User: Which surface does the binder cover on this target, a protein kinase domain-containing protein from Aspergillaceae?

Target: MTTFSLSEVSFVKQLKNSPVSCIFCTVWHEKDCILKVYHSPRPLPVKHRTQHGFCDRGHVPAFYGLIEHINPFHYLPYLQDFVEDTLYPNAILMEYVPDIHPIGLSNYSEKRLHKLQQILLEMHRAGVYHGVPYPRNMMVQITSDRVLWMDFDRAQTFTPQPIKQCHLNWLERETRMMKEFVEGLTADAKLGRIHETGFRPPKDEGREVSLNEEQGGL

Starting minibinder: MSSEFLKMWAKFVAEHPEKVDEEDIEDLEEYYDLYMKYKSGKLSEEERKKFEEKVEKLIKKLEEKLK

Structure prediction before any mutation:
């Protein structure tokens, strides 16, 4: 786990503001990076992002470090929304991945879908439960063959063992959801259909994600 | 004082950065840390005195900067 000093980070702009966190585009050691600052000091989702070399293979955004007990007055005006919090903010620093979009018919390919599916299966074999395996978190980099999974805020790791049967059932459910999504999007692509797939998460139906929000799930 | 005081100062820094110097930020940083300890009941007697002094200092600074 690499530690960093937030004084080494230059804030560029806010990408997303939510009740849970704020996401910033930043520069650290001359690299464009994402800084995600959390309102509540929950356990930071580091283990799920770094387990089994997923970061090194580009399957998730690379993790650069964390910081806890942030004093928001040192970083005004960027952290002004954190001064009223009852607890110290915490943050993670990670890779900025340019030109990514949620997977859909406009950027679809069988290769991209199969890579996303294989990454999720690798996560499950490692005992990593994603928690929100929806299309908005399945990212395609338009300028390359890279695909990646985003938003591990609800992820859980069920390792080393034995994994409880209820957790095995959760992993199986995600596998099934992904299979249904792959089949539905593939069918829609072959038929030239838009807006009709076999996969619709009940709570996220009809939701759109802007380009500025593709990194917001981190 | 309360989280409203912190919010007021954060807003002032955002709206009038030209009226805020490095010492002001250091005072606010120190006040924030003392306030977090105050809320959790972890202030020592010496820290409580510092907390009260810092509040008075920051009130005076804000009054001066609003003139």
């Amino acid at each position: 786990m690499t530690t960093f000093s937030l004084s080494e980070v230059s804030f560029v702009k806010q990408l997303k503001n939510s009740p849970v966190s704020c996401i910033f585009c930043t520069v650290w050691h001359e690299k464009d990076c994402i800084l995600k600052v959390y309102h509540s000091p929950r356990p930071l989702p580091v283990k799920h992002r770094t387990q089994h070399g997923f970061c090194d293979r580009g399957h998730v955004p690379a993790f650069y470090g964390l910081i806890e007990h942030i004093n928001p007055f040192h970083y005004l005006p960027y952290l002004q929304d954190f001064v009223e919090d009852t607890l110290y903010p915490n943050a993670i620093l990670m890779e900025y991945v340019p030109d990514i979009h949620p997977i859909g018919l406009s950027n679809y390919s069988e290769k991209r879908l199969h890579k996303l599916q294989q990454i999720l299966l690798e996560m499950h074999r490692a005992g990593v439960y994603h928690g929100v395996p929806y299309p908005r978190n399945m990212m395609v980099q338009i300028t390359s063959d890279r695909v990646l999974w985003m938003d591990f805020d609800r992820a859980q790791t069920f390792t080393p063992q034995p994994i409880k049967q209820c957790h095995l059932n959760w992993l199986e459910r995600e596998t099934r959801m992904m299979k249904e999504f792959v089949e539905g999007l593939t069918a829609d692509a072959k038929l030239g259909r838009i807006h009709e797939t076999g996969f619709r998460p009940p709570k996220d139906e009809g939701r759109e994600v802007s380009l500025n929000e593709e990194q917001g799930g981190l | 004082m309360s989280s409203e005081f912190l919010k007021m100062w954060a807003k002032f820094v955002a709206e009038h950065p030209e009226k805020v110097d490095e010492e002001d930020i250091e005072d606010l940083e120190e006040y924030y840390d003392l306030y977090m300890k105050y809320k959790s009941g972890k202030l020592s007697e010496e820290e409580r005195k510092k907390f009260e002094e810092k509040v008075e200092k920051l009130i005076k600074k804000l009054e001066e900067k609003l003139k």

Model: It covers the target's stretch from Ile70 to Tyr88 and Pro89, where short helices and loops present hydrophobic side chains such as Phe73, Leu76 and Val83 beside polar ones such as Asn71 and Glu84. The binder lays two helices across it. All structures and binding outcomes here are computed, with no experiment behind them. Each mutant is compared with the reference, the best design so far.

User: In the starting binder, neither Glu4 nor Tyr31 has a steady target contact. What is the predicted net effect of E4M/Y31F on binding?

Model: A net gain, so this mutant becomes the reference. Met4 only grazes the target's Glu84, and Phe31 makes no steady contact. Removing a negative charge near Glu84 may help, but the contacts explain little, and neither edit can be credited alone.

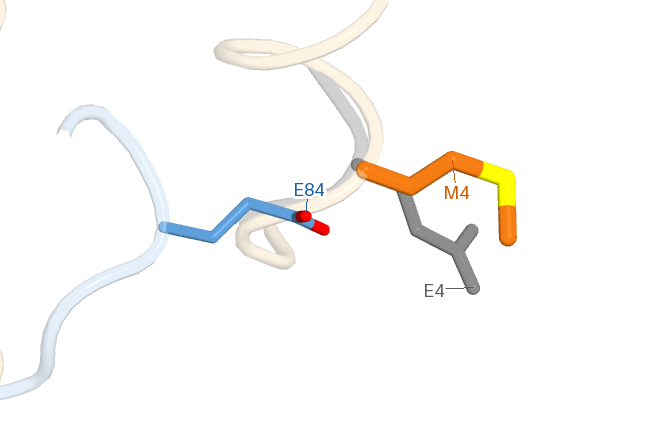
E4M is shown near the target's Glu84, with the old side chain gray, the new one orange and target residues blue. Each close-up shows one of several predicted models, with close polar atoms joined by dashes; some don't hold up in repeat predictions, and the text doesn't count them.

User: The binder's Lys39 hydrogen-bonds to the target backbone at Asp85 and Thr86, and rests against Thr86. Which way does predicted affinity move with K39N?

Model: Downward. Asn39 still touches Thr86 but makes neither hydrogen bond. A short, neutral side chain probably suits this acidic loop less than a long, positive one.

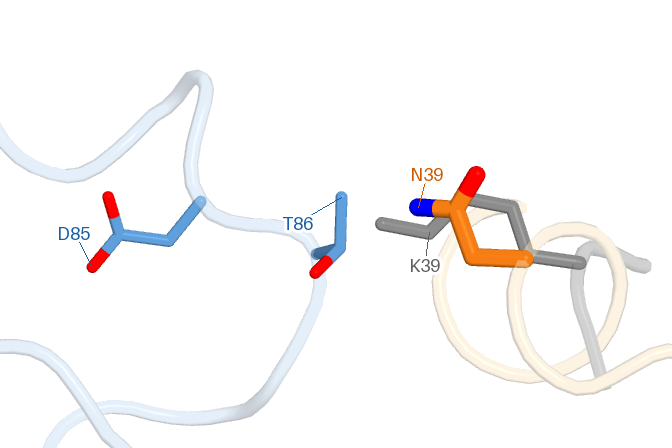
K39N is shown with the target's Asp85 and Thr86.

User: K7P/K39L changes that lysine and the binder's Lys7, which lies against the target's Glu84. Is it expected to keep, gain or lose binding?

Model: Likely to lose a great deal, and no reliable bound structure emerges. Proline may disrupt the first helix, while leucine cannot hydrogen-bond to the loop through its side chain. Either could be responsible.

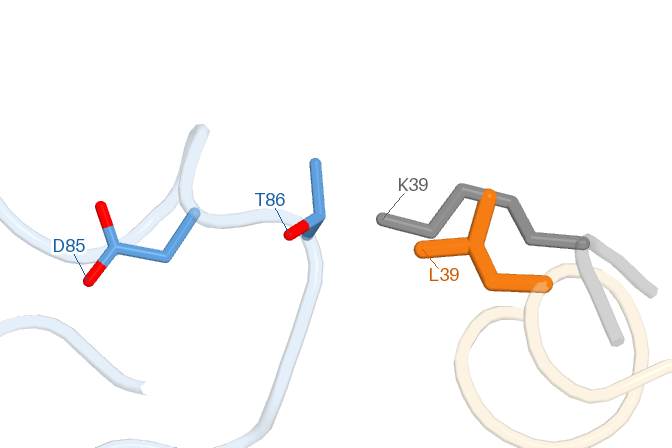
K39L is overlaid on the reference pose, beside the target's Asp85 and Thr86.

User: The binder's Leu6 and Leu28 both contact the target's Phe73, and Leu6 also reaches Val83. What net effect is predicted for L6F/L28V?

Model: A large loss, with no dependable placement on the target. Enlarging one leucine and shortening the other may spoil the fit around Phe73, even though both replacements are hydrophobic.

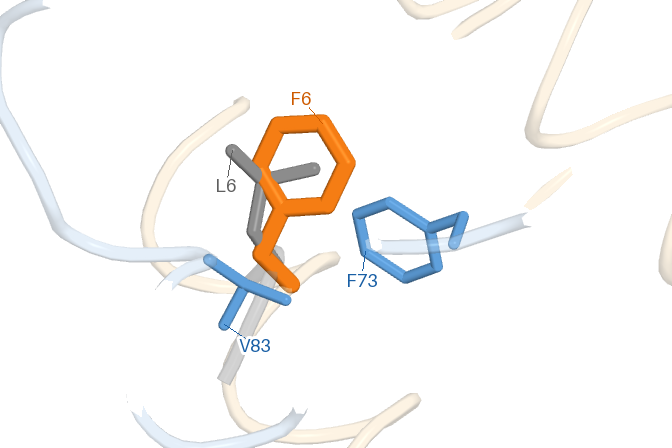
L6F is superimposed on the reference pose, with the target's Phe73 and Val83.

User: The binder's Met4 brushes the target's Glu84, and Lys7 sits against it. Where does modelled affinity go with M4F/K7R?

Model: Down. Phe4 still only brushes Glu84, while Arg7 forms a salt bridge to it and the binder's Ser3 adds a hydrogen bond. These contacts look favorable, so they leave the decline unexplained.

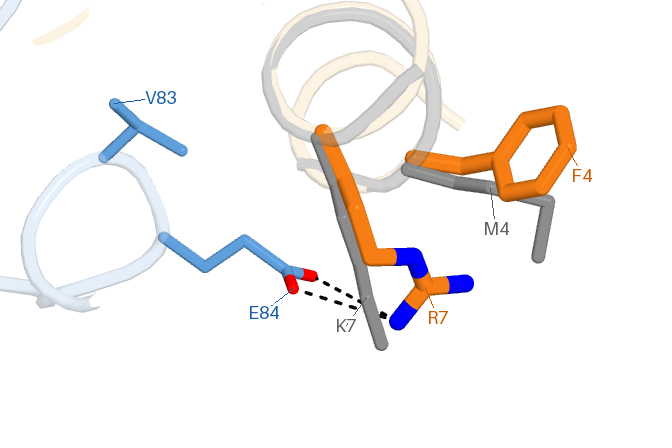
M4F/K7R is shown with the target's Val83 and Glu84.

User: The binder's Ala14 lightly touches the target's Pro77 and Gln80. Should we expect A14F to keep, gain or lose binding?

Model: Expect a heavy loss, with no convincing complex. This single edit suggests that there is too little room for an aromatic ring, however light alanine's contact looks.

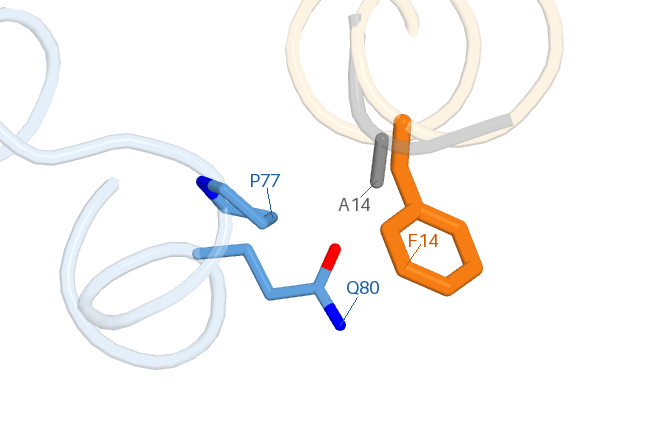
A14F is shown with the target's Pro77 and Gln80.

User: The binder's Ala10 nestles among the target's Leu76, Gln80 and Val83, and Leu28 meets Phe73. What is the computed net effect of A10M/L28Q?

Model: A large loss of binding, and the binder's position becomes uncertain. Methionine may crowd a tight site, and glutamine brings a polar group to an aromatic surface. Their shares cannot be separated.

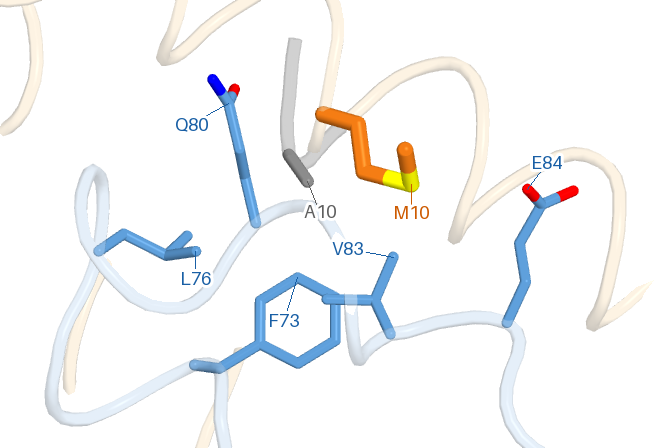
A10M is laid onto the reference pose, with the target's Phe73, Leu76, Gln80, Val83 and Glu84.

User: The binder's Tyr32 touches the target's Asn71, Pro72, Phe73, Val83 and Tyr88, while Lys7 meets Glu84. Which direction does predicted affinity take with K7E/Y32L?

Model: Sharply downward, without a trustworthy bound arrangement. Glu7 would put like charges together, and leucine probably cannot cover the surface that tyrosine's ring spans. Both may contribute.

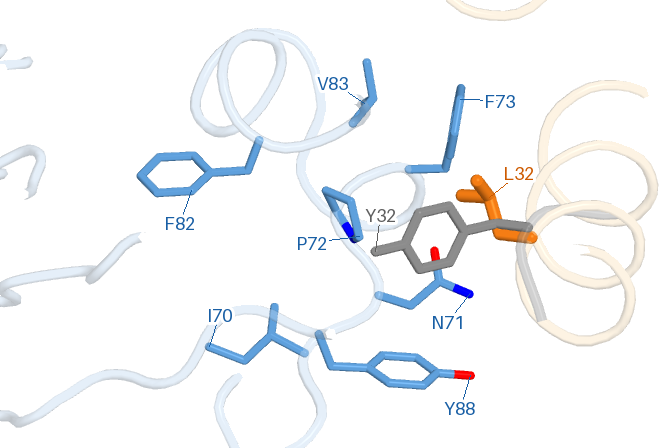
Y32L is overlaid on the reference pose, among the target's Ile70, Asn71, Pro72, Phe73, Phe82, Val83 and Tyr88.

User: The binder's Glu29 lies against the target's Asn71, Phe73 and His74, hydrogen-bonding to His74 and, through its backbone, to Asn71. Is E29V predicted to keep, gain or lose binding?

Model: Likely to gain, and it joins E4M/Y31F in the reference. Val29 keeps the backbone bond and touches the same residues, giving up the hydrogen bond to His74. A compact nonpolar group probably suits these rings better than a carboxylate, which is costly to pull out of water.

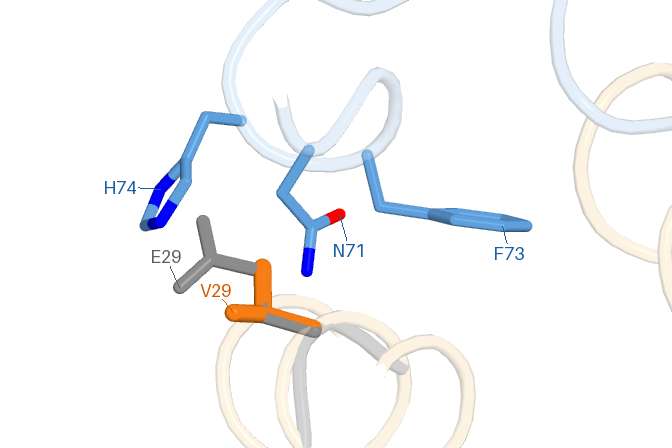
E29V is shown with the target's Asn71, Phe73 and His74.

User: The binder's Ser3 now rests on the target's Glu84, and Lys39 bonds to the backbone of Asp85 and Thr86. What net effect is modelled for S3A/K39R?

Model: Essentially none, so the reference stands. Ala3 scarcely reaches Glu84, and Arg39 leans on Thr86 without those hydrogen bonds. The lost contacts may be dispensable, or the edits may offset each other.

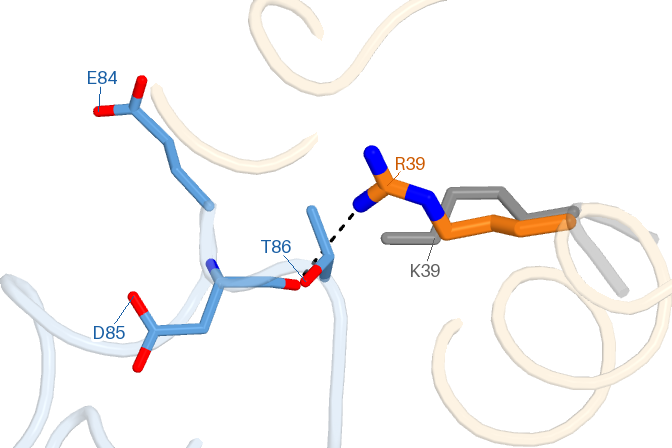
K39R is shown with the target's Glu84, Asp85 and Thr86.

User: The binder's Asp33 hydrogen-bonds to the target's Asn71 and Tyr88, and Leu6 contacts Phe73 and Val83. Which way does computed affinity move with L6F/D33S?

Model: Downward. Phe6 keeps leucine's partners and the binder's Met36 picks up Thr86, but Ser33 bonds only to Asn71. Losing the Tyr88 bond may matter, as may the larger ring. Since Phe6 can be accommodated here, it probably does not by itself explain the lost pose of L6F/L28V.

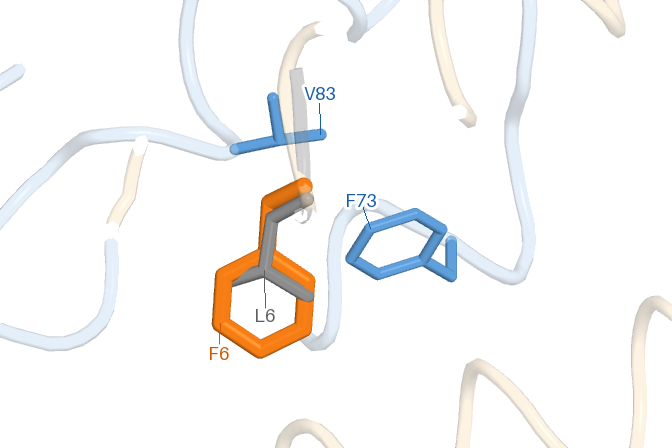
L6F is shown with the target's Phe73 and Val83.

User: A10K replaces the binder's alanine amid the target's Leu76, Gln80 and Val83. Is it expected to keep, gain or lose binding?

Model: Likely to lose. Lys10 forms a salt bridge with Glu84 and keeps Gln80 and Val83, but leaves Leu76. The binder's Met36 gains Thr86, while its Ser3, Leu6 and Val13 lose Glu84, Val83 and Leu76 respectively. The long side chain seems to pry the first helix away, costing more than the salt bridge returns.

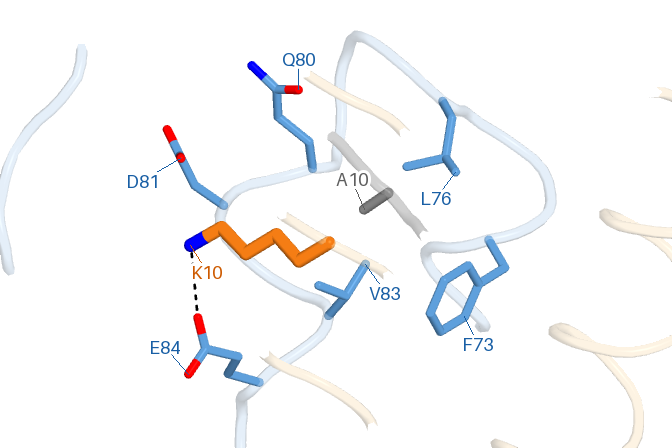
A10K is shown with the target's Phe73, Leu76, Gln80, Asp81, Val83 and Glu84.

User: The binder's Met4 skims the target's Glu84, and Ala14 skims Pro77 and Gln80. What is the predicted net effect of M4Q/A14S?

Model: No appreciable change, so neither edit is kept. Gln4 has no steady contact, Ser14 sits against Pro77 and hydrogen-bonds to Gln80, and the binder's Ala10 trades Gln80 for Phe73. Serine is apparently small enough to fit where phenylalanine is not.

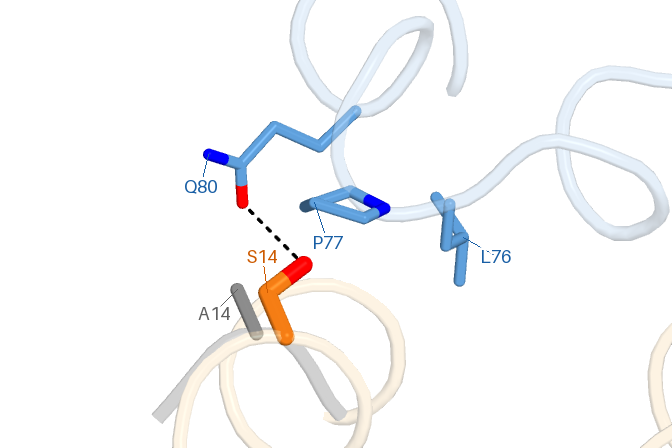
A14S is shown with the target's Leu76, Pro77 and Gln80.

User: The binder's Val13 touches the target's Leu76, and Tyr32 spans Asn71, Pro72, Phe73, Val83 and Tyr88. Where does predicted affinity go with V13T/Y32F?

Model: Far down. Both new residues keep the same partners, yet the binder shifts and its Ala10 loses Leu76. Threonine's hydroxyl may be unwelcome beside leucine, or tyrosine's may help seat the ring. The contacts do not settle which.

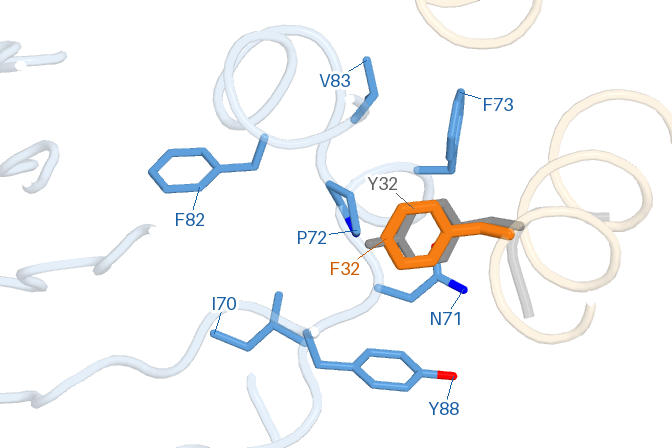
Y32F is shown among the target's Ile70, Asn71, Pro72, Phe73, Phe82, Val83 and Tyr88.

User: K39R alone replaces the binder's lysine that bonds to the target backbone at Asp85 and Thr86. Is it expected to keep, gain or lose binding?

Model: Likely to keep it, leaving the reference unchanged. Arg39 contacts Thr86 without the hydrogen bonds, and the binder's Val29 no longer packs against Asn71. Since asparagine fares worse, length and positive charge may matter more than those particular bonds.

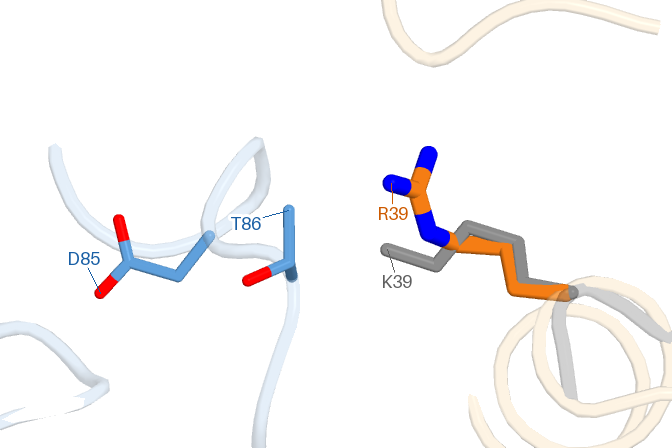
K39R is shown with the target's Asp85 and Thr86.

User: Which design is best overall, and what does this target want from a binder?

Model: The best is E4M/E29V/Y31F, predicted to bind far better than the starting design, with a confidently modelled interface.

Final sequence: MSSMFLKMWAKFVAEHPEKVDEEDIEDLVEFYDLYMKYKSGKLSEEERKKFEEKVEKLIKKLEEKLK

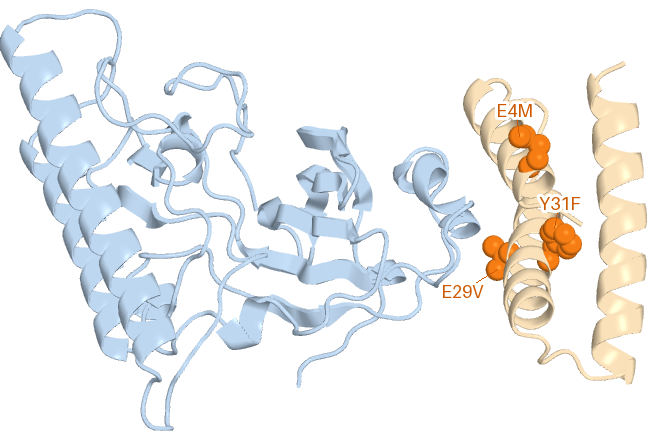
The final complex shows the target in pale blue, the binder in pale orange and the side chains changed from the start as orange spheres.

The predictions favor a close hydrophobic fit over the target's Phe73, Leu76 and Val83, carried by the binder's Leu6, Ala10, Val13, Leu28, Val29 and Tyr32. Single edits argue most directly for small residues at binder positions 10 and 14, and for nonpolar valine over glutamate at 29. The case for keeping Leu6, Val13, Leu28 and Tyr32 rests on paired edits and is less certain.

Around that core, they favor the binder's Lys7 beside the target's Glu84, its Asp33 bonding to Asn71 and Tyr88, and a long, positive side chain at binder position 39 near Asp85 and Thr86. The binder's Met36 covers the target's Leu87 and Tyr88, though no edit tests it.

They argue against bulk at binder positions 10 and 14 and, more tentatively, against proline or an acid at 7 and polar replacements at 13 and 28. Above all, they disfavor adding a salt bridge at the expense of the hydrophobic fit.